The target is the transcription regulator PadR N-terminal domain-containing protein.

Target sequence: MDTEPHLKKFQKELAAGTVSLVLLAVLARSDEPLYGYQIAKRLEQTGDPLLGGRQSALYPVLRNLSAAGLAESHVEPSVAGPPRRYYRITALGRAVLDAWLATWNTTRDTVDSVLKGLPK

Starting minibinder: MKMTKREMIEDAIKELKKIDSPIAKEVAEELEGALENGDKKRMRKALELLWKLVKEEKSEEAFDLLMDLYDNLYEDVKPFFKEIFGQ

Predicted complex (target, then binder):
Amino acid sequence: MDTEPHLKKFQKELAAGTVSLVLLAVLARSDEPLYGYQIAKRLEQTGDPLLGGRQSALYPVLRNLSAAGLAESHVEPSVAGPPRRYYRITALGRAVLDAWLATWNTTRDTVDSVLKGLPK
Amino acid sequence: MKMTKREMIEDAIKELKKIDSPIAKEVAEELEGALENGDKKRMRKALELLWKLVKEEKSEEAFDLLMDLYDNLYEDVKPFFKEIFGQ
């Protein structure tokens, strides 16, 4: 009995449905713009390998958030290193995040209610 | 959970192959060669071409990959960054 393919599929589906919420929240919690490495480190601190720990997997999501107007970016020189692309949440992004959080809370409660009856 | 250096380079190659550009294909080939035998000359050329892709084609993907390599493979790429971004 091989459960591994089913687990990987489930993990991928969860990531696909939650990564935008998590990344937008990371940007919203920061007082400063963040570049890719900093965002990845913030995700590592939560202990969740949401994107398999791959920093490169963040960039398509960040670009999609930017294309949707929920985040924006700019390139500026670093004091000690190469230039960096910084991301920040937009006013629209903050409004959308609020709506996504409400949806997430309802979804979490519904899922937890169903799962509560399962053996521990 | 952190990818190994090999896994990071393999991931960059995969992302580069998604870019519809002859330059991006050449970068991927140079990275594949550098990965196979640790060839520093091929790594240097890959980084130079990747920067060329950024400058000439304005590729945001190439820029992000270049910075990703800098951040996660610092000791391997730092000397080449001085050559590329310096004088």

All structures and binding effects here are computed with a model, not measured.

## Mutant 1: D68Y+F81A

What happens when binder Asp68, on helix 4 against target Gln55, becomes tyrosine, and binder Phe81, on helix 5 against target Pro82, becomes alanine?

Computed binding goes up, making this the current lead. Tyr68 spans target Gln55, Ser56 and Tyr59, while Ala81 only grazes target Ala80. Nearby contacts shift, with binder Trp51 and Leu66 reaching target Pro83 and Pro82, respectively. Broader coverage at position 68 may help, but neither replacement can be credited alone.

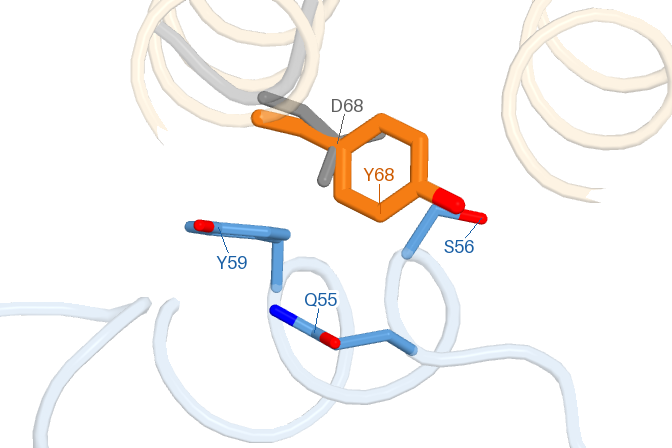
D68Y beside target Gln55, Ser56 and Tyr59, with the old side chain gray, the new one orange and target residues blue. Only one of the repeated predictions is pictured each time, with dashes for its possible hydrogen bonds; the description keeps to bonds found in a majority of the models.

## Mutant 2: L66V

Binder Leu66, on helix 4, touches target Pro82. What does a shorter valine do there?

Computed binding holds steady, and the lead keeps leucine. Valine still reaches the proline, so either hydrophobic side chain seems sufficient.

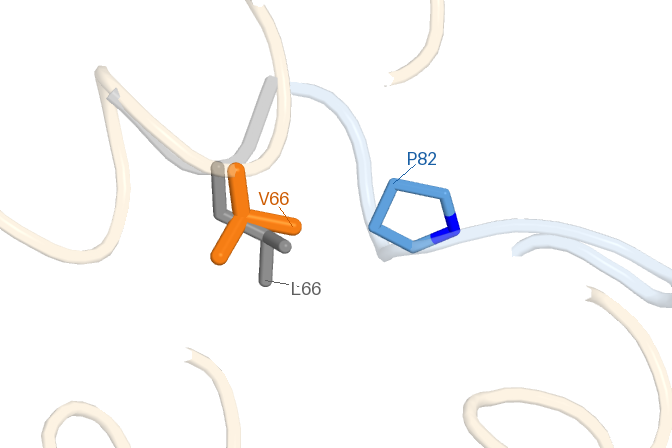
L66V beside target Pro82.

## Mutant 3: M1G+E60D

Binder Met1 has no lasting target contact, and Glu60 on helix 4 just brushes target Arg63. What if they become glycine and aspartate?

The pair is predicted to leave binding about the same and is not kept. Asp60 forms a salt bridge with target Arg85, which brings no evident net gain.

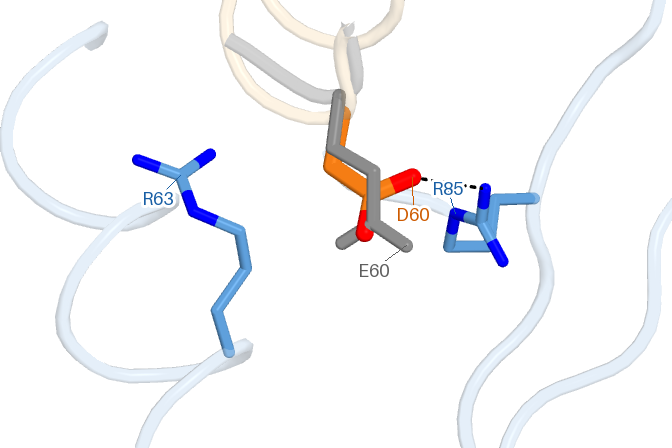
E60D with target Arg63 and Arg85.

## Mutant 4: F85L

On helix 5, binder Phe85 rests against target loop residues Gly81 and Pro82. How does leucine compare?

Computed binding drops sharply, so Phe85 stays. The mutant cannot be placed reliably on the target, leaving its contacts unknown. A flat aromatic ring probably fits this glycine and proline surface better than a branched chain does.

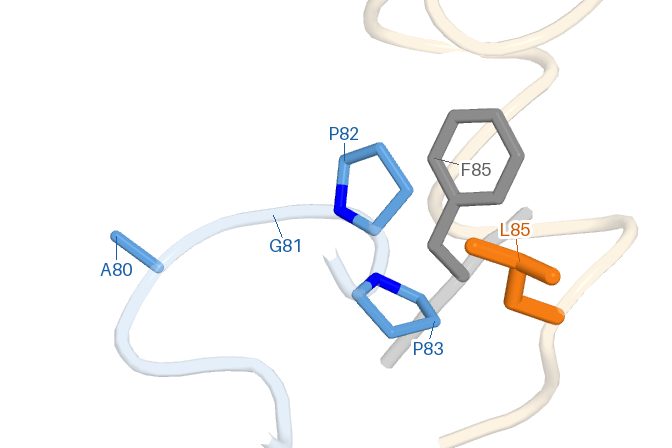
F85L with target Ala80, Gly81, Pro82 and Pro83.

## Mutant 5: D64A

Binder Asp64, on helix 4, touches target Tyr59 and forms a salt bridge with target Arg63. What follows from replacing it with alanine?

This is predicted to weaken binding greatly, and the lead is unchanged. No dependable bound arrangement emerges. Alanine cannot pair with arginine, so the missing carboxylate is the likely cause.

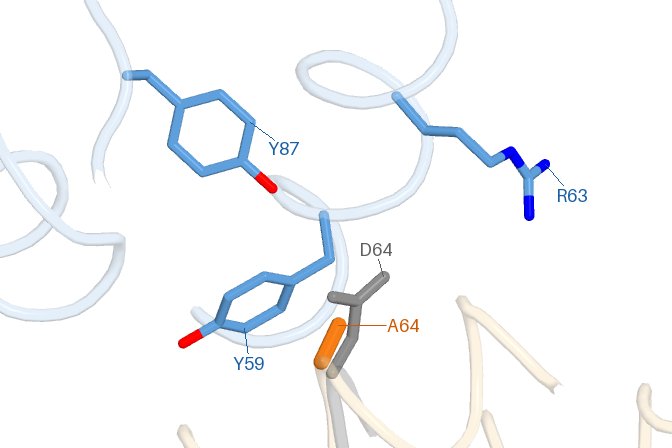
D64A with target Tyr59, Arg63 and Tyr87.

## Mutant 6: Y68M

What if binder Tyr68, lying across target Gln55, Ser56 and Tyr59, becomes methionine?

Computed binding rises, and this mutant becomes the current lead. Met68 covers the same residues, and binder Met8 now meets target Gln55. A flexible nonpolar chain may settle against this target helix more easily than a rigid ring.

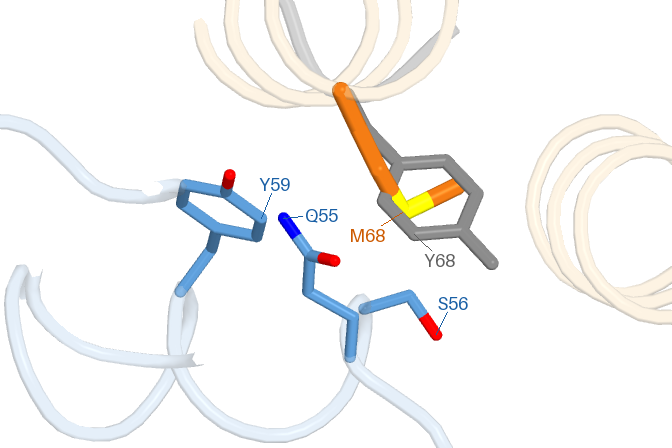
Y68M against target Gln55, Ser56 and Tyr59.

## Mutant 7: D71Q

Binder Asp71, on helix 4, contacts target Tyr37 and pairs with the positive charge of target Arg84. How does neutral glutamine fare?

Computed binding goes down, so aspartate remains. Gln71 touches target Tyr35 and Tyr37 but loses the salt bridge, suggesting that charge matters here.

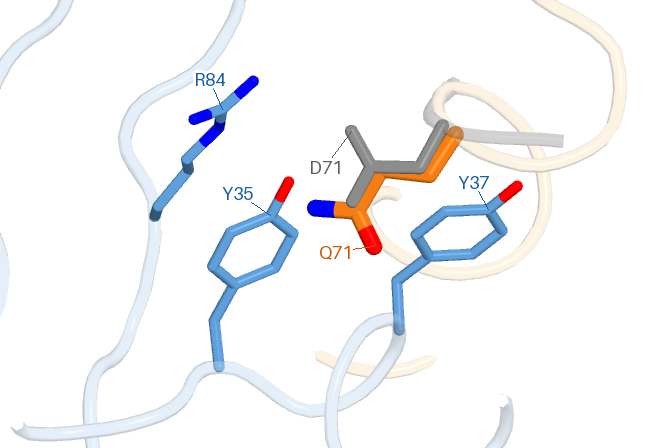
D71Q with target Tyr35, Tyr37 and Arg84.

## Mutant 8: K14R

On helix 1, binder Lys14 sits near another positive residue, target Arg54. Does switching the lysine to arginine matter?

Predicted binding hardly moves, and the replacement is set aside. Arg14 only skims target Arg54, and binder Met8 loses contact with target Gln55. The unchanged charge may explain the flat result.

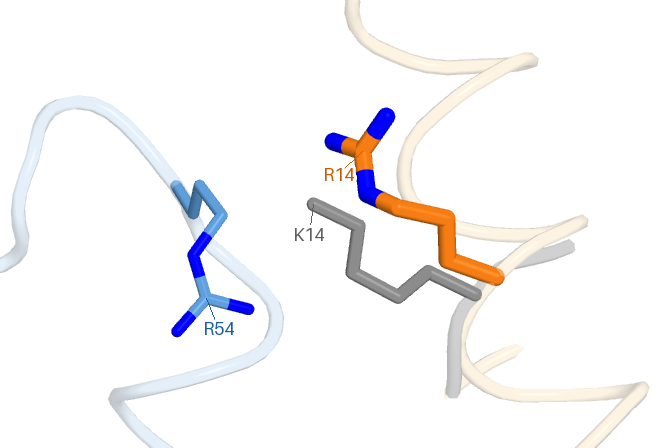
K14R near target Arg54.

## Mutant 9: K14E

What if binder Lys14, beside target Arg54, instead becomes negatively charged glutamate?

Computed binding again stays level, and the lead keeps lysine. Glu14 forms a salt bridge with target Arg54, while binder Met67 trades target Pro82 for Arg85. The cost of pulling water away from both charges may offset their attraction.

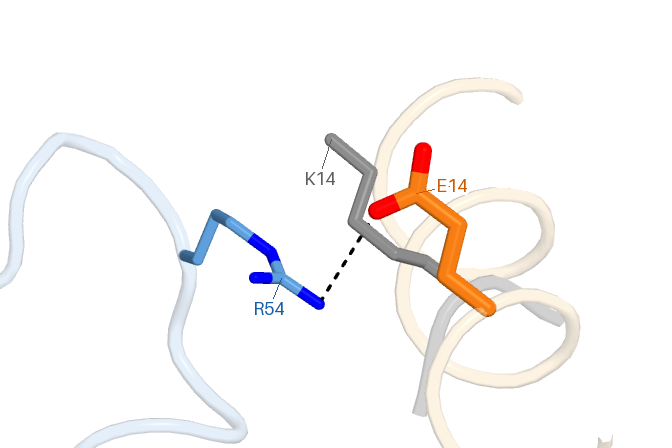
K14E near target Arg54.

## Mutant 10: M67Y

Binder Met67, on helix 4, lies along target Pro82, Pro83 and Arg84. What is the effect of tyrosine here?

It is predicted to weaken binding and is not kept. Tyr67 contacts target Pro83, Arg84 and Arg85 and hydrogen-bonds to their backbone. These contacts do not explain the loss, though the bulky ring might strain the fit against this strand.

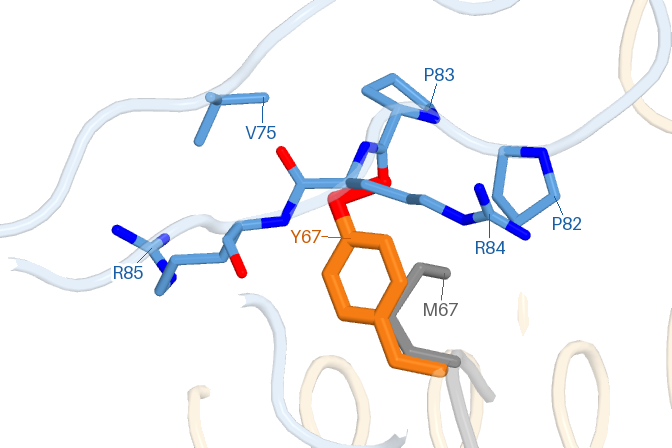
M67Y with target Val75, Pro82, Pro83, Arg84 and Arg85.

## Mutant 11: L66V

With Met68 now in the binder, what happens when its Leu66, still against target Pro82, becomes valine?

There is no clear change in computed binding, so leucine stays. Val66 retains the proline contact, while binder Met3 gains target Gln55 and binder Phe63 loses target Arg85. The position again seems to tolerate a shorter chain.

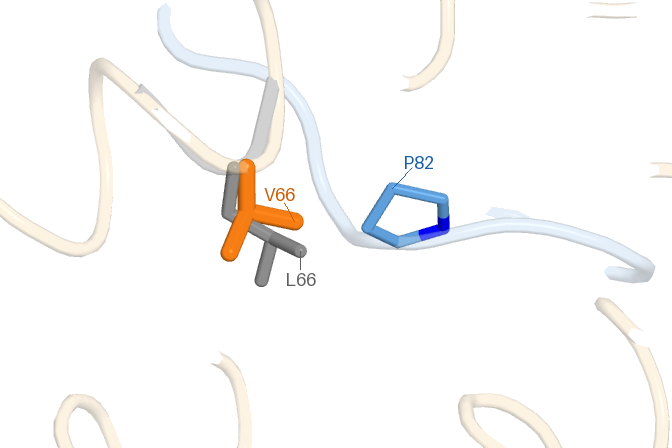
L66V next to target Pro82.

## Mutant 12: D11R+F85W

Binder Asp11, on helix 1, touches target Arg54 and hydrogen-bonds to target Ser56 and the backbone of Gln55 and Ser56. Binder Phe85 covers target Gly81 and Pro82. What if Asp11 becomes arginine and Phe85 tryptophan?

Computed binding falls steeply, and both are dropped. No trustworthy complex is predicted. Arginine could disrupt the hydrogen bonds and repel target Arg54, and tryptophan could crowd the loop, but their effects cannot be separated.

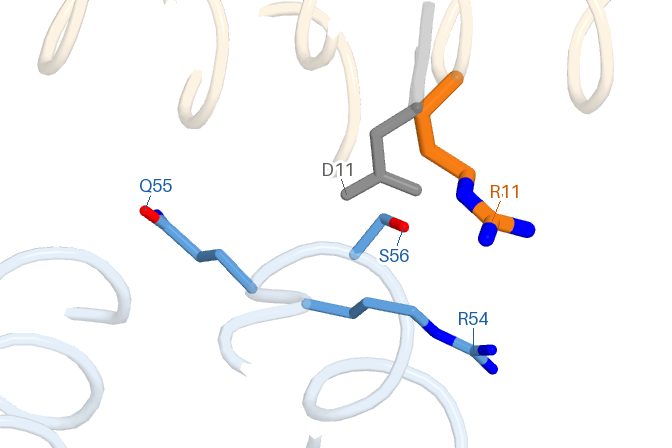
D11R with target Arg54, Gln55 and Ser56.

## Mutant 13: M8I

Binder Met8, on helix 1, leans on target Gln55. How does isoleucine compare?

The replacement is predicted to strengthen binding and joins the current lead. Ile8 keeps that contact, and binder Met3 also reaches target Gln55. The stiffer, branched side chain may steady this corner of the interface.

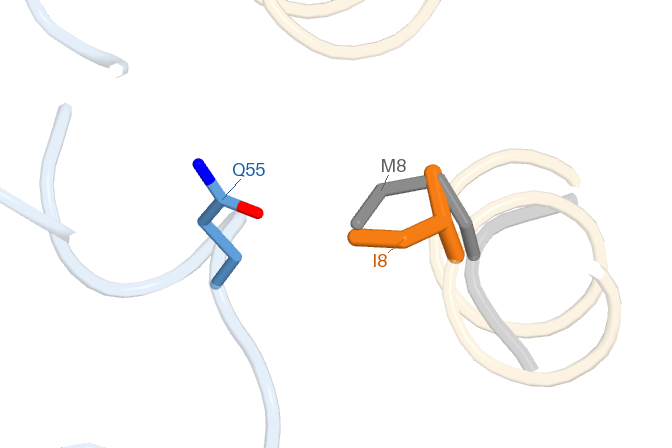
M8I beside target Gln55.

## Mutant 14: F63W+M68D

On binder helix 4, Phe63 contacts target Pro83 and Arg85, while Met68 covers target Gln55, Ser56 and Tyr59. What do tryptophan and aspartate do in their places?

Computed binding goes far down, leaving the lead as it is. Trp63 touches target Val75 and Pro83, hydrogen-bonding to the latter's backbone, but leaves Arg85. Asp68 reaches only target Gln55, which loses contacts with binder Met3, Ile8 and Asp11. Reduced coverage of that helix is a plausible cause, although tryptophan may contribute.

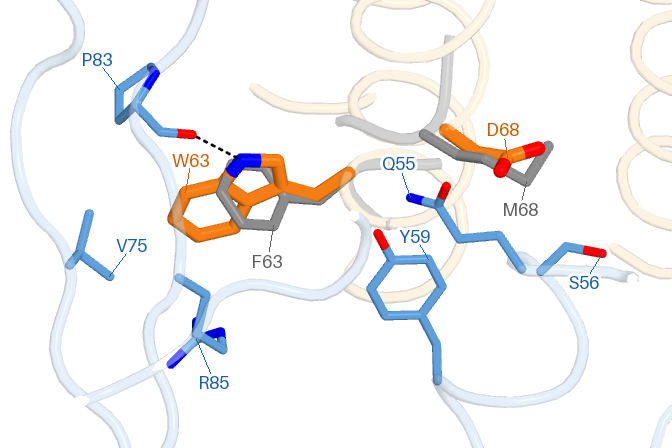
F63W+M68D with target Gln55, Ser56, Tyr59, Val75, Pro83 and Arg85.

## Mutant 15: K14E

In the lead carrying Ile8, binder Lys14 touches the like-charged target Arg54. What does glutamate do in this setting?

Predicted binding is essentially unchanged, and lysine remains. Glu14 touches the arginine without a salt bridge. Charge at this position appears to matter little.

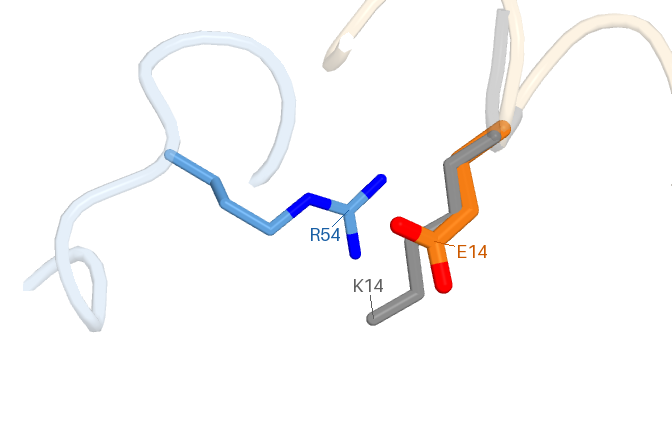
K14E beside target Arg54.

## Mutant 16: M67T

What if binder Met67, along target Pro82, Pro83 and Arg84, becomes threonine?

Computed binding goes up, and the current lead takes on Thr67. It touches only target Pro82, so contacts alone do not explain the gain. Given the loss with tyrosine, a compact residue may let helix 4 sit more comfortably.

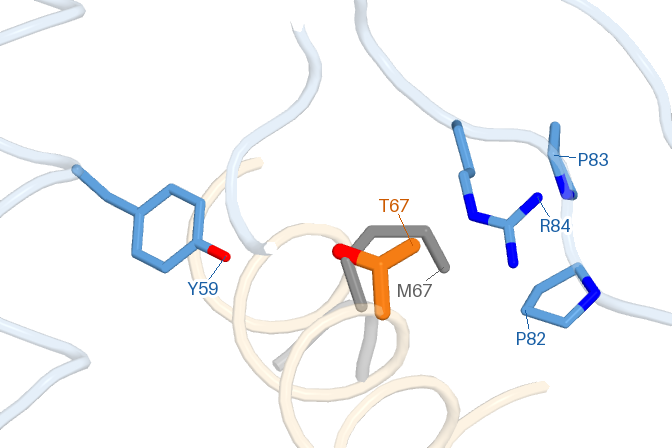
M67T with target Tyr59, Pro82, Pro83 and Arg84.

## Mutant 17: N72W+F85R

Binder Asn72, on helix 4, touches target Tyr37 and hydrogen-bonds to target Gln55, while binder Phe85 rests on target Gly81 and Pro82. How do tryptophan and arginine fare in their places?

Together they are predicted to weaken binding severely, and neither is kept. Trp72 contacts target Tyr37, Ala40 and Gln55 without the hydrogen bond. Arg85 of the binder shifts to target Val79, bonding to its backbone. Losing Phe85 may well contribute, as F85L suggests, but the role of Trp72 is unresolved.

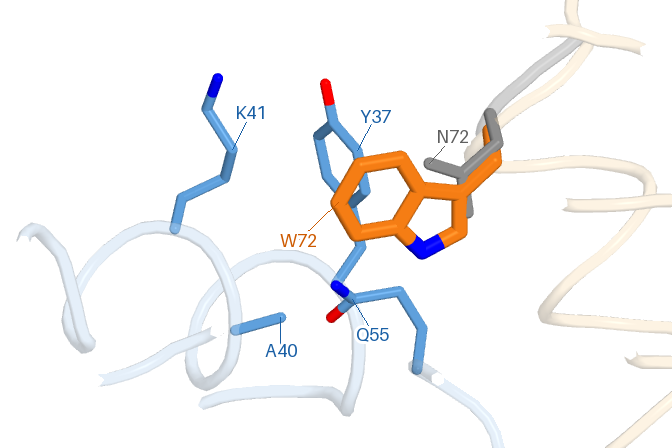
N72W with target Tyr37, Ala40, Lys41 and Gln55.

## What the predictions favor

The best design is mutant 16, which carries M8I+M67T+D68M+F81A relative to the start and has far stronger computed binding.

Final sequence: MKMTKREIIEDAIKELKKIDSPIAKEVAEELEGALENGDKKRMRKALELLWKLVKEEKSEEAFDLLTMLYDNLYEDVKPFAKEIFGQ

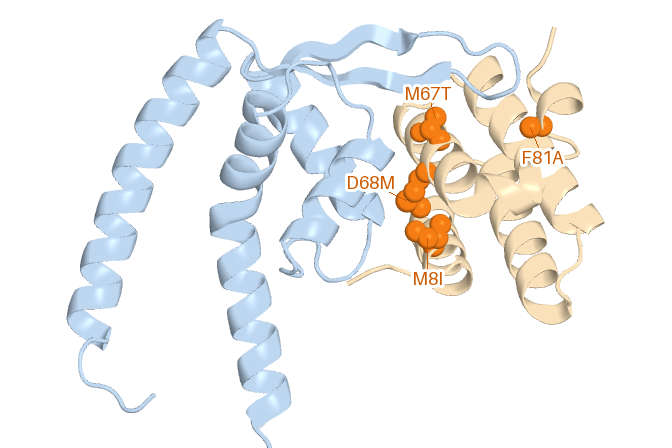
The final complex, with the target pale blue, the binder pale orange and side chains that differ from the start as orange spheres.

Binder helix 4 carries most of the modelled interface. The predictions favor acidic residues at positions 64 and 71, facing target Arg63 and Arg84, a compact threonine at 67, and a flexible, nonpolar methionine at 68 across target Gln55, Ser56 and Tyr59.

Elsewhere on the binder, they favor Phe85 against target Gly81 and Pro82, and branched Ile8 beside target Gln55. Binder Asp11 and Asn72 supply hydrogen bonds and Phe63 an aromatic contact, although these, like Ala81, are tested only in pairs. Binder positions 14 and 66 tolerate the replacements tried.

The predictions argue against removing the binder's charge at 64 or 71, placing a bulky ring at 67, or replacing Phe85. An added salt bridge or hydrogen bond does not by itself raise computed binding.